# Changing a minibinder against a PC4 domain protein

One leucine on a target helix lies against three binder side chains at once, with glutamates close by and a strand running past the same site. It belongs to a transcriptional coactivator p15 (PC4) C-terminal domain-containing protein from the Terrabacteria group.

The target sequence, possibly one domain of that protein: MAIRNNTEVRYEIKKHYGTISTNDQASYKKELNLVSWNGGQEKFDIRDWNSDHSRMTKGITLTREEAQELLNLLDAALNDEE

The starting minibinder, 78 residues long: SSDEEEAKILIPQLDAVEAMLKNGGDPQEGVDKLLATAAKVKKIKDKEARKKAAKKAKEVTLAVIEAVANSSGSSSSG

Structure prediction before any mutation:
């Protein structure tokens, strides 16, 4: 009997842009990557990963347009520190 | 509806997103709602109403960043 189940999450890190921060005690690094989720279009992704990328935390994934808009919001928030 | 009415709707929506994020909610849901709401804030023509809503959007933006930062750890689904 065939059972259809498509709830598993698959990912492929297409590009590693860099490490935003590190947590030495947890051995996790917050990274900016280009990630394909479930074989889909690659998107910008911000989350913590362990050193071999076998484990991850909750984070955010953003289309290119969403990433640009979030950049604009952060710029406004950080520069509005008067 | 008027720009002031839009701000009065958007601010409580942003408050709800911030509260969800601070209670350990999904950062992806938070950023999606933030971006949708922020797009509406940009269209507010009344300067005072836009400034109020933008201030709240700024607070929610920081809450998203903190939610992503606070999600670090070893918990796994399984």
């Amino acid at each position: 009997m065939a059972i259809r189940n498509n709830t598993e999450v698959r990912y492929e890190i297409k590009k590693h842009y860099g490490t935003i921060s590190t947590n030495d005690q947890a051995s996790y690094k917050k990274e900016l990557n280009l990630v394909s989720w479930n074989g889909g279009q690659e998107k910008f992704d911000i989350r913590d990963w362990n050193s071999d990328h076998s484990r991850m935390t909750k984070g955010i994934t953003l289309t290119r347009e969403e990433a640009q808009e979030l950049l604009n919001l952060l710029d406004a928030a950080l520069n509005d520190e008067e | 509806s008027s720009d002031e009415e839009e701000a009065k709707i958007l601010i409580p929506q942003l408050d709800a997103v911030e509260a969800m994020l601070k209670n350990g909610g999904d950062p992806q849901e938070g950023v999606d709602k933030l971006l949708a709401t922020a797009a509406k804030v940009k269209k507010i023509k009344d300067k005072e109403a836009r400034k109020k809503a933008a201030k709240k959007a700024k607070e929610v933006t920081l809450a998203v960043i903190e939610a992503v930062a606070n999600s670090s750890g070893s918990s796994s689904s399984g």

The binder meets the site with its second and third helices. All structures and binding outcomes here are computed, not measured. Each trial changes the working design, meaning the best binder so far, and is compared with it.

1. Does K58L+A69D strengthen or weaken the complex? It is predicted to weaken it greatly. In the binder's third helix, Lys58 rests on target Ala77 and pairs with Asp80, while Ala69 grazes target Lys30 and Asp48. The variant has no reliable placement. Removing a salt bridge and putting an acid near an acid could both hurt.

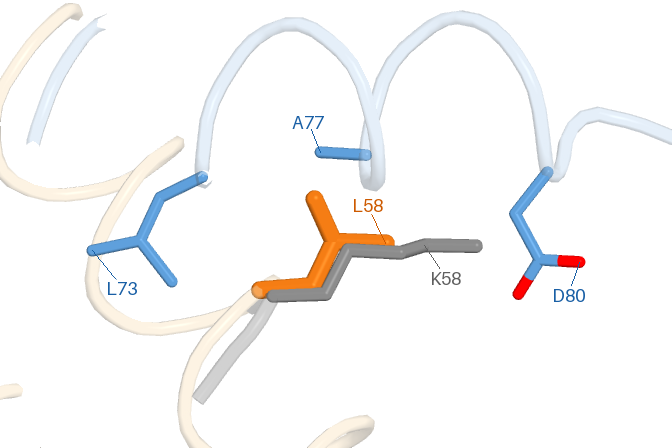
K58L overlaid on the earlier pose, with the old side chain gray, the new one orange, and target Leu73, Ala77 and Asp80 blue. Each close-up shows one of several predicted models, with close polar atoms joined by dashes; a bond that most other predictions lack is treated as absent in the text.

2. Would V68L make this binder worse or better? Better, by prediction, and it joins the working design. This third-helix position keeps its backbone hydrogen bond to target Lys30, while its packing shifts from Lys30 and Ile60 to Gly59 and Ile60. Leucine's extra reach probably suits that surface.

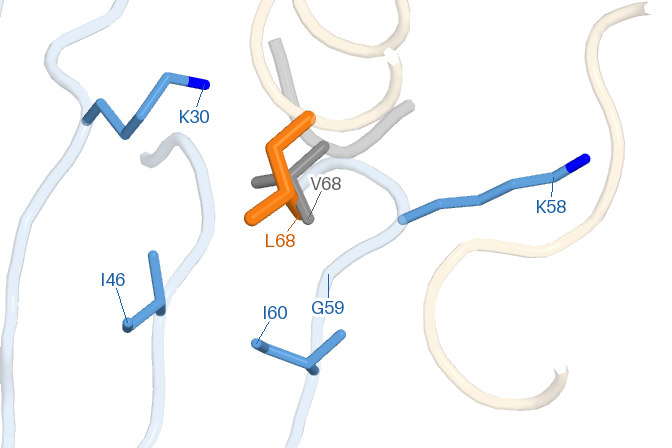
V68L beside target Lys30, Gly59 and Ile60.

3. Say we engineer in V31F+L68M: gain, loss, or no real change? A large predicted loss, with no dependable bound structure. Binder Val31, in the second helix, nestles among target Ile60, Leu62 and Leu70. A phenyl ring may crowd that spot, though replacing binder Leu68 with flexible methionine could also contribute.

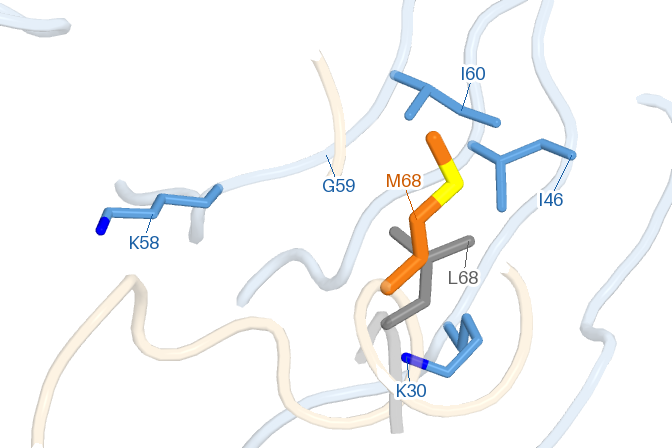
L68M overlaid on the earlier pose, near target Lys30, Gly59 and Ile60.

4. Is binding worse or better with A38V? Worse, as modelled. Both alanine and valine reach target Leu73 from the second helix, but binder Pro27 loses its contact with target Lys58. The local packing does not explain the decline.

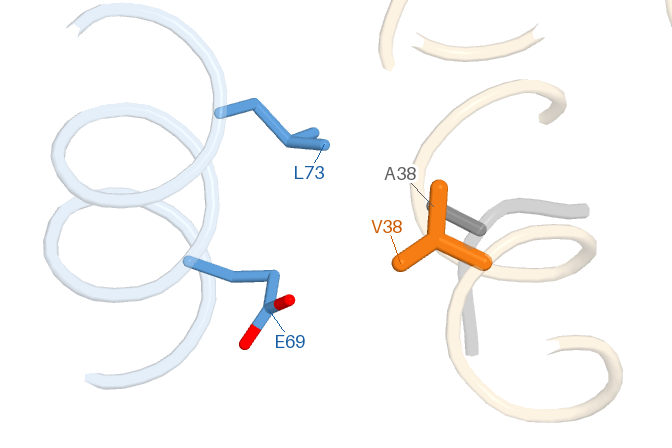
A38V beside target Glu69 and Leu73.

5. Does binding survive K58R intact? Yes, it is predicted to improve, and the working design takes Arg58. Lysine at this stage lies against target Ala76 and Ala77, as does arginine, so the contacts offer no clear reason. Arginine's longer reach and broader charged group may suit the acidic end of the target.

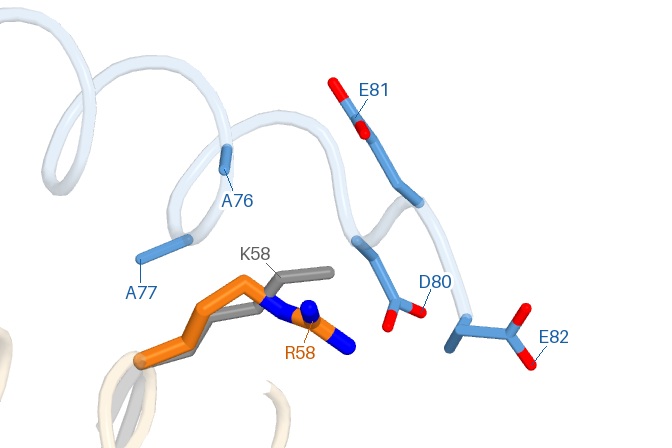
K58R beside target Ala76, Ala77 and Asp80.

6. Does R58F strengthen or weaken the complex? It weakens it severely in the prediction. Binder Arg58 covers target Ala76 and Ala77, whereas the phenylalanine variant finds no convincing position. A nonpolar ring might seem a match for alanines, but charge or flexibility apparently matters too.

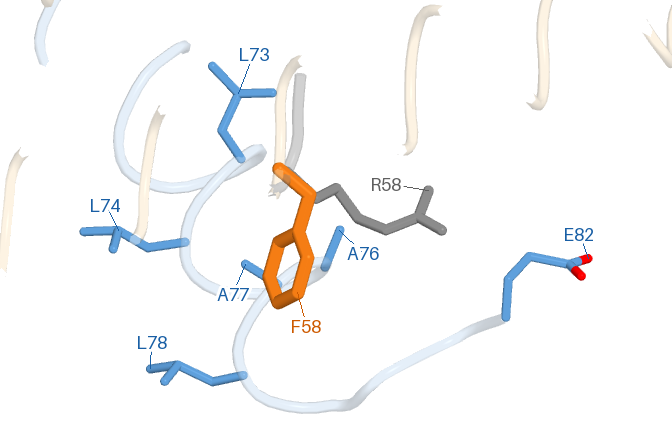
R58F overlaid on the earlier pose, near target Leu73, Ala76 and Ala77.

7. Would K42E+I65Y make binding worse or better? The computed answer is worse. In the binder's second helix, Lys42's salt bridge with target Glu69 becomes a meeting of two negative charges. In the third, tyrosine fails to keep Ile65's packing on target Leu74. Binder Val31 also leaves target Leu62 and Leu70, although binder Arg58 gains a salt bridge to Asp80. Either change could be responsible.

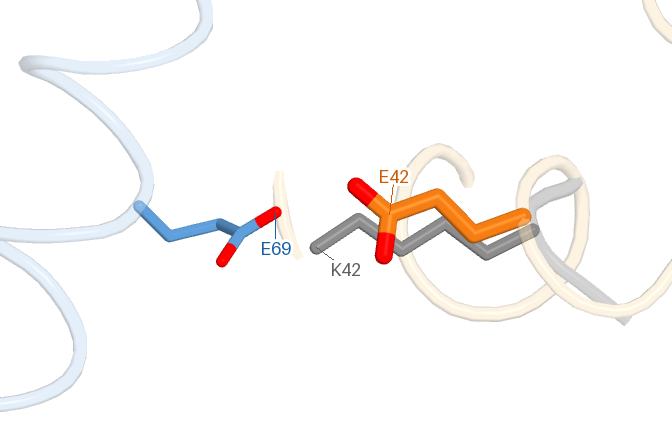
K42E beside target Glu69.

8. Say we try A38V again, now with binder Arg58 present: gain, loss, or no real change? No real change is predicted, so alanine stays. Valine again touches target Leu73. Binder Ser71 gains a hydrogen bond to the backbone of target Lys58, while binder Val31 loses target Leu70, perhaps an even trade. The extra bulk helps in neither setting.

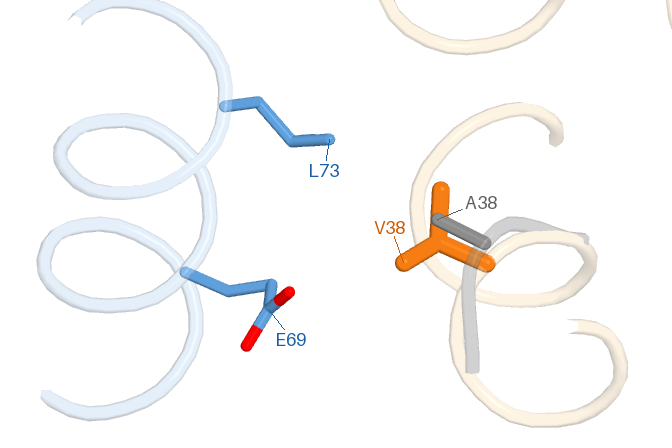
A38V with target Glu69 and Leu73.

9. Is binding worse or better with L35H+T61V? Far worse, by prediction, with no trustworthy complex to inspect. Binder Leu35, in the second helix, lies across target Glu66, Glu69 and Leu70, and binder Thr61, in the third, meets target Leu73 and Leu74. Polar histidine may fit poorly in leucine's place, but the two changes cannot be separated.

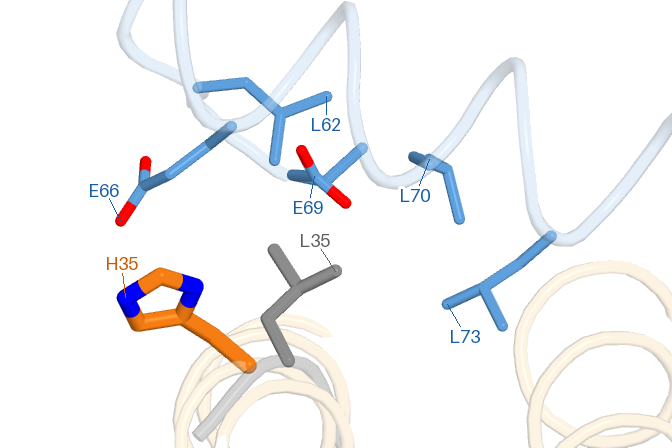
L35H overlaid on the earlier pose, near target Glu66, Glu69 and Leu70.

10. Does binding survive Q28L+G73T intact? No, predicted binding falls sharply, and the binder's placement becomes uncertain. Binder Gln28, in the second helix, hydrogen-bonds to the backbone of target Thr61, which leucine's side chain cannot do. Binder Gly73, in a loop, only brushes target Asn23, making the lost bond the likelier, though unproven, cause.

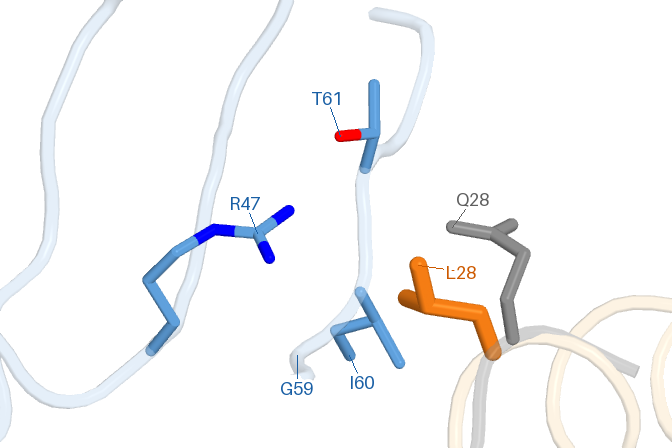
Q28L overlaid on the earlier pose, near target Gly59, Ile60 and Thr61.

11. Does L62G strengthen or weaken the complex? It greatly weakens the modelled complex, leaving no settled arrangement. Binder Leu62 sits against target Ala77. Glycine removes that side chain and tends to destabilize helices, so both the contact and the binder's third helix may suffer.

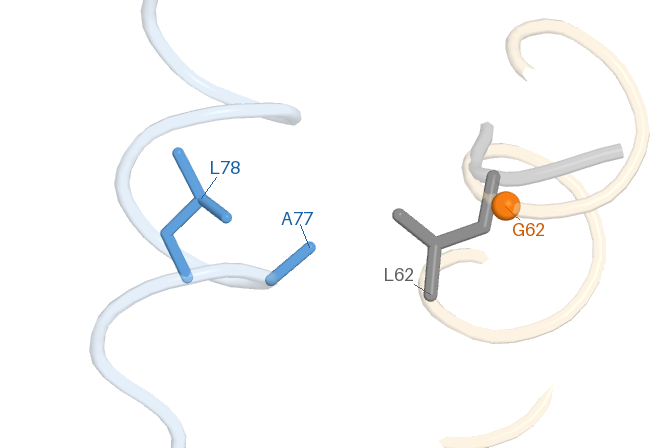
L62G beside target Ala77 and Leu78.

12. Would Q28S make this binder worse or better? Much worse, the prediction says, with no credible fit to the target. Serine can form hydrogen bonds, but it is probably too short to reach the backbone of target Thr61 as glutamine does.

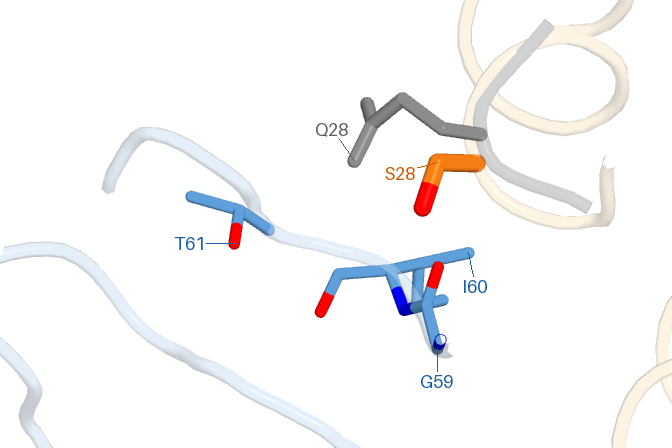
Q28S overlaid on the earlier pose, near target Gly59, Ile60 and Thr61.

13. Say we introduce Q28N: gain, loss, or no real change? A heavy computed loss, again without a reliable structure. Asparagine keeps glutamine's amide on a chain one carbon shorter. This suggests that the bond to target Thr61 depends on reach as well as chemistry.

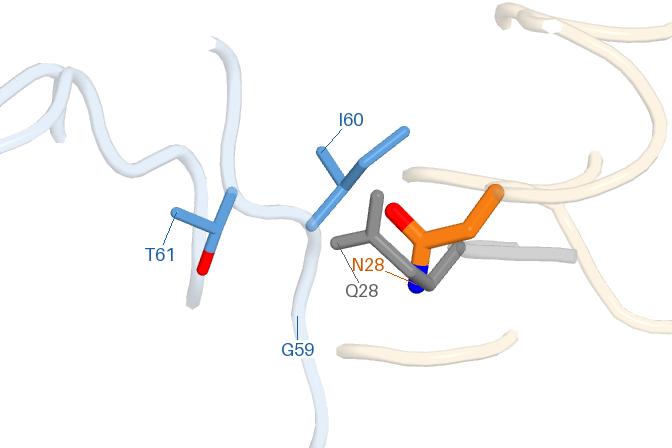
Q28N beside target Gly59, Ile60 and Thr61.

14. Is binding worse or better with Q28K? It is expected to be far worse, and no clear binding mode emerges. Lysine has length, but its charged tip only donates hydrogen bonds. The backbone at target Thr61 seems to prefer a long, neutral amide that can both donate and accept.

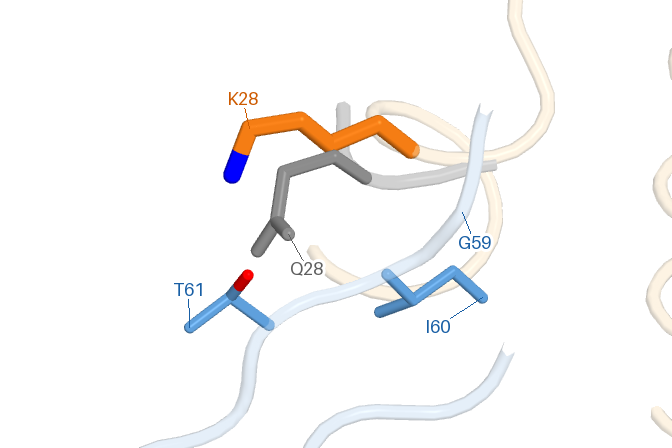
Q28K beside target Gly59, Ile60 and Thr61.

15. Does binding survive I65V+S75Q intact? Yes, modelled binding improves, and both changes enter the working design. Binder Val65 only skims target Leu74, where isoleucine packs against it. In the binder's loop, Ser75's faint contacts with target Asn23 and Gln25 give way to no lasting contact. These thinner contacts do not explain the gain, and neither change can claim it alone.

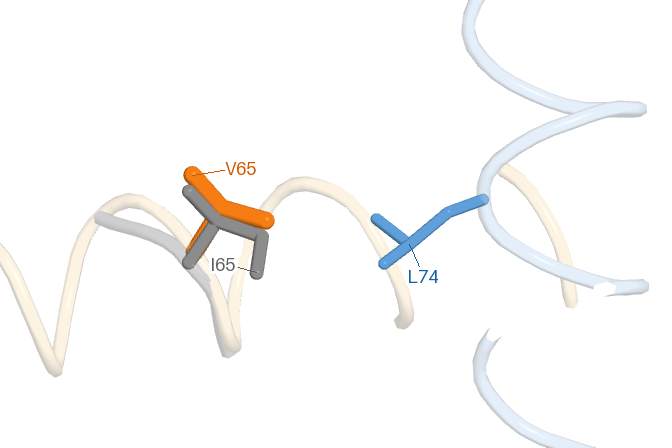
I65V beside target Leu74.

16. Does L35Y strengthen or weaken the complex? It weakens it greatly, as computed. Tyrosine keeps leucine's contacts with target Glu66 and Glu69 but misses Leu70, and binder Val31 loses that residue too. The larger ring may hold the second helix away from this nonpolar patch.

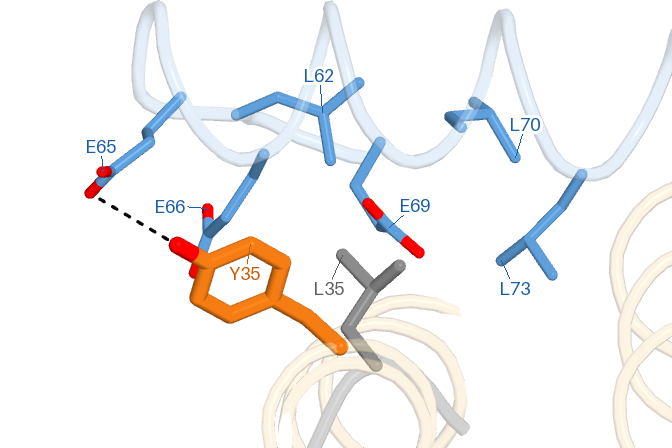
L35Y beside target Glu66, Glu69 and Leu70.

17. Would R58Y make binding worse or better? Far worse, by prediction. Tyrosine still lies on target Ala76 and Ala77, but loses the packing and salt bridge that arginine now makes with target Asp80. Like the phenylalanine result, this suggests that covering the alanines is not enough.

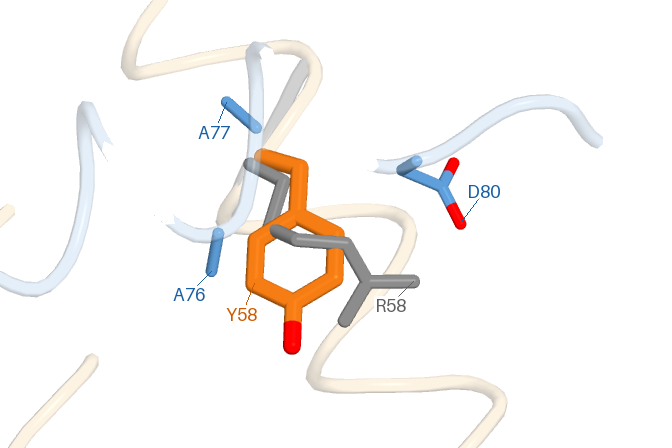
R58Y beside target Ala76, Ala77 and Asp80.

18. Say we engineer in A69E: gain, loss, or no real change? No real change in predicted binding, so the working design keeps Ala69. Glutamate could in principle pair with target Lys30, but like alanine it makes only glancing contact.

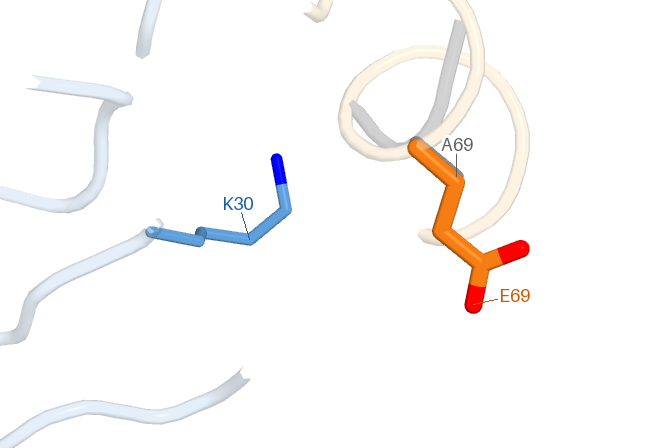
A69E beside target Lys30.

The best design overall carries K58R+I65V+V68L+S75Q. It is predicted to bind far better than the start, with a confidently modelled interface.

Its sequence: SSDEEEAKILIPQLDAVEAMLKNGGDPQEGVDKLLATAAKVKKIKDKEARKKAAKKAREVTLAVVEALANSSGSQSSG

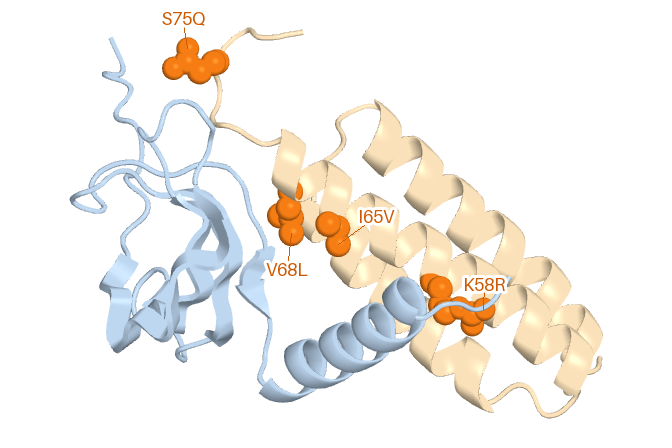
The whole final complex, with the target pale blue, the binder pale orange, and side chains that differ from the start as orange spheres.

What, then, does this target want? On the binder's second helix, the predictions favor glutamine at 28 for the backbone of target Thr61, and the modestly sized, nonpolar Val31 and Leu35 around target Leu70. Binder Leu34 and a small Ala38 cover target Leu73, while binder Lys42 supplies a positive partner for target Glu69.

On the third helix, they favor arginine at 58 near target Asp80, leucine at 62 against target Ala77, and leucine at 68 against target Gly59 and Ile60, with binder Thr61 resting on target Leu73 and Leu74. Binder Val65 and the loop's Gln75 are supported only as a pair. The predictions argue against replacing binder Gln28, putting aromatic rings at 35 or 58, or placing glycine at 62. Less certainly, because each comes with a second change, they also argue against a ring at 31 and an acid at 42.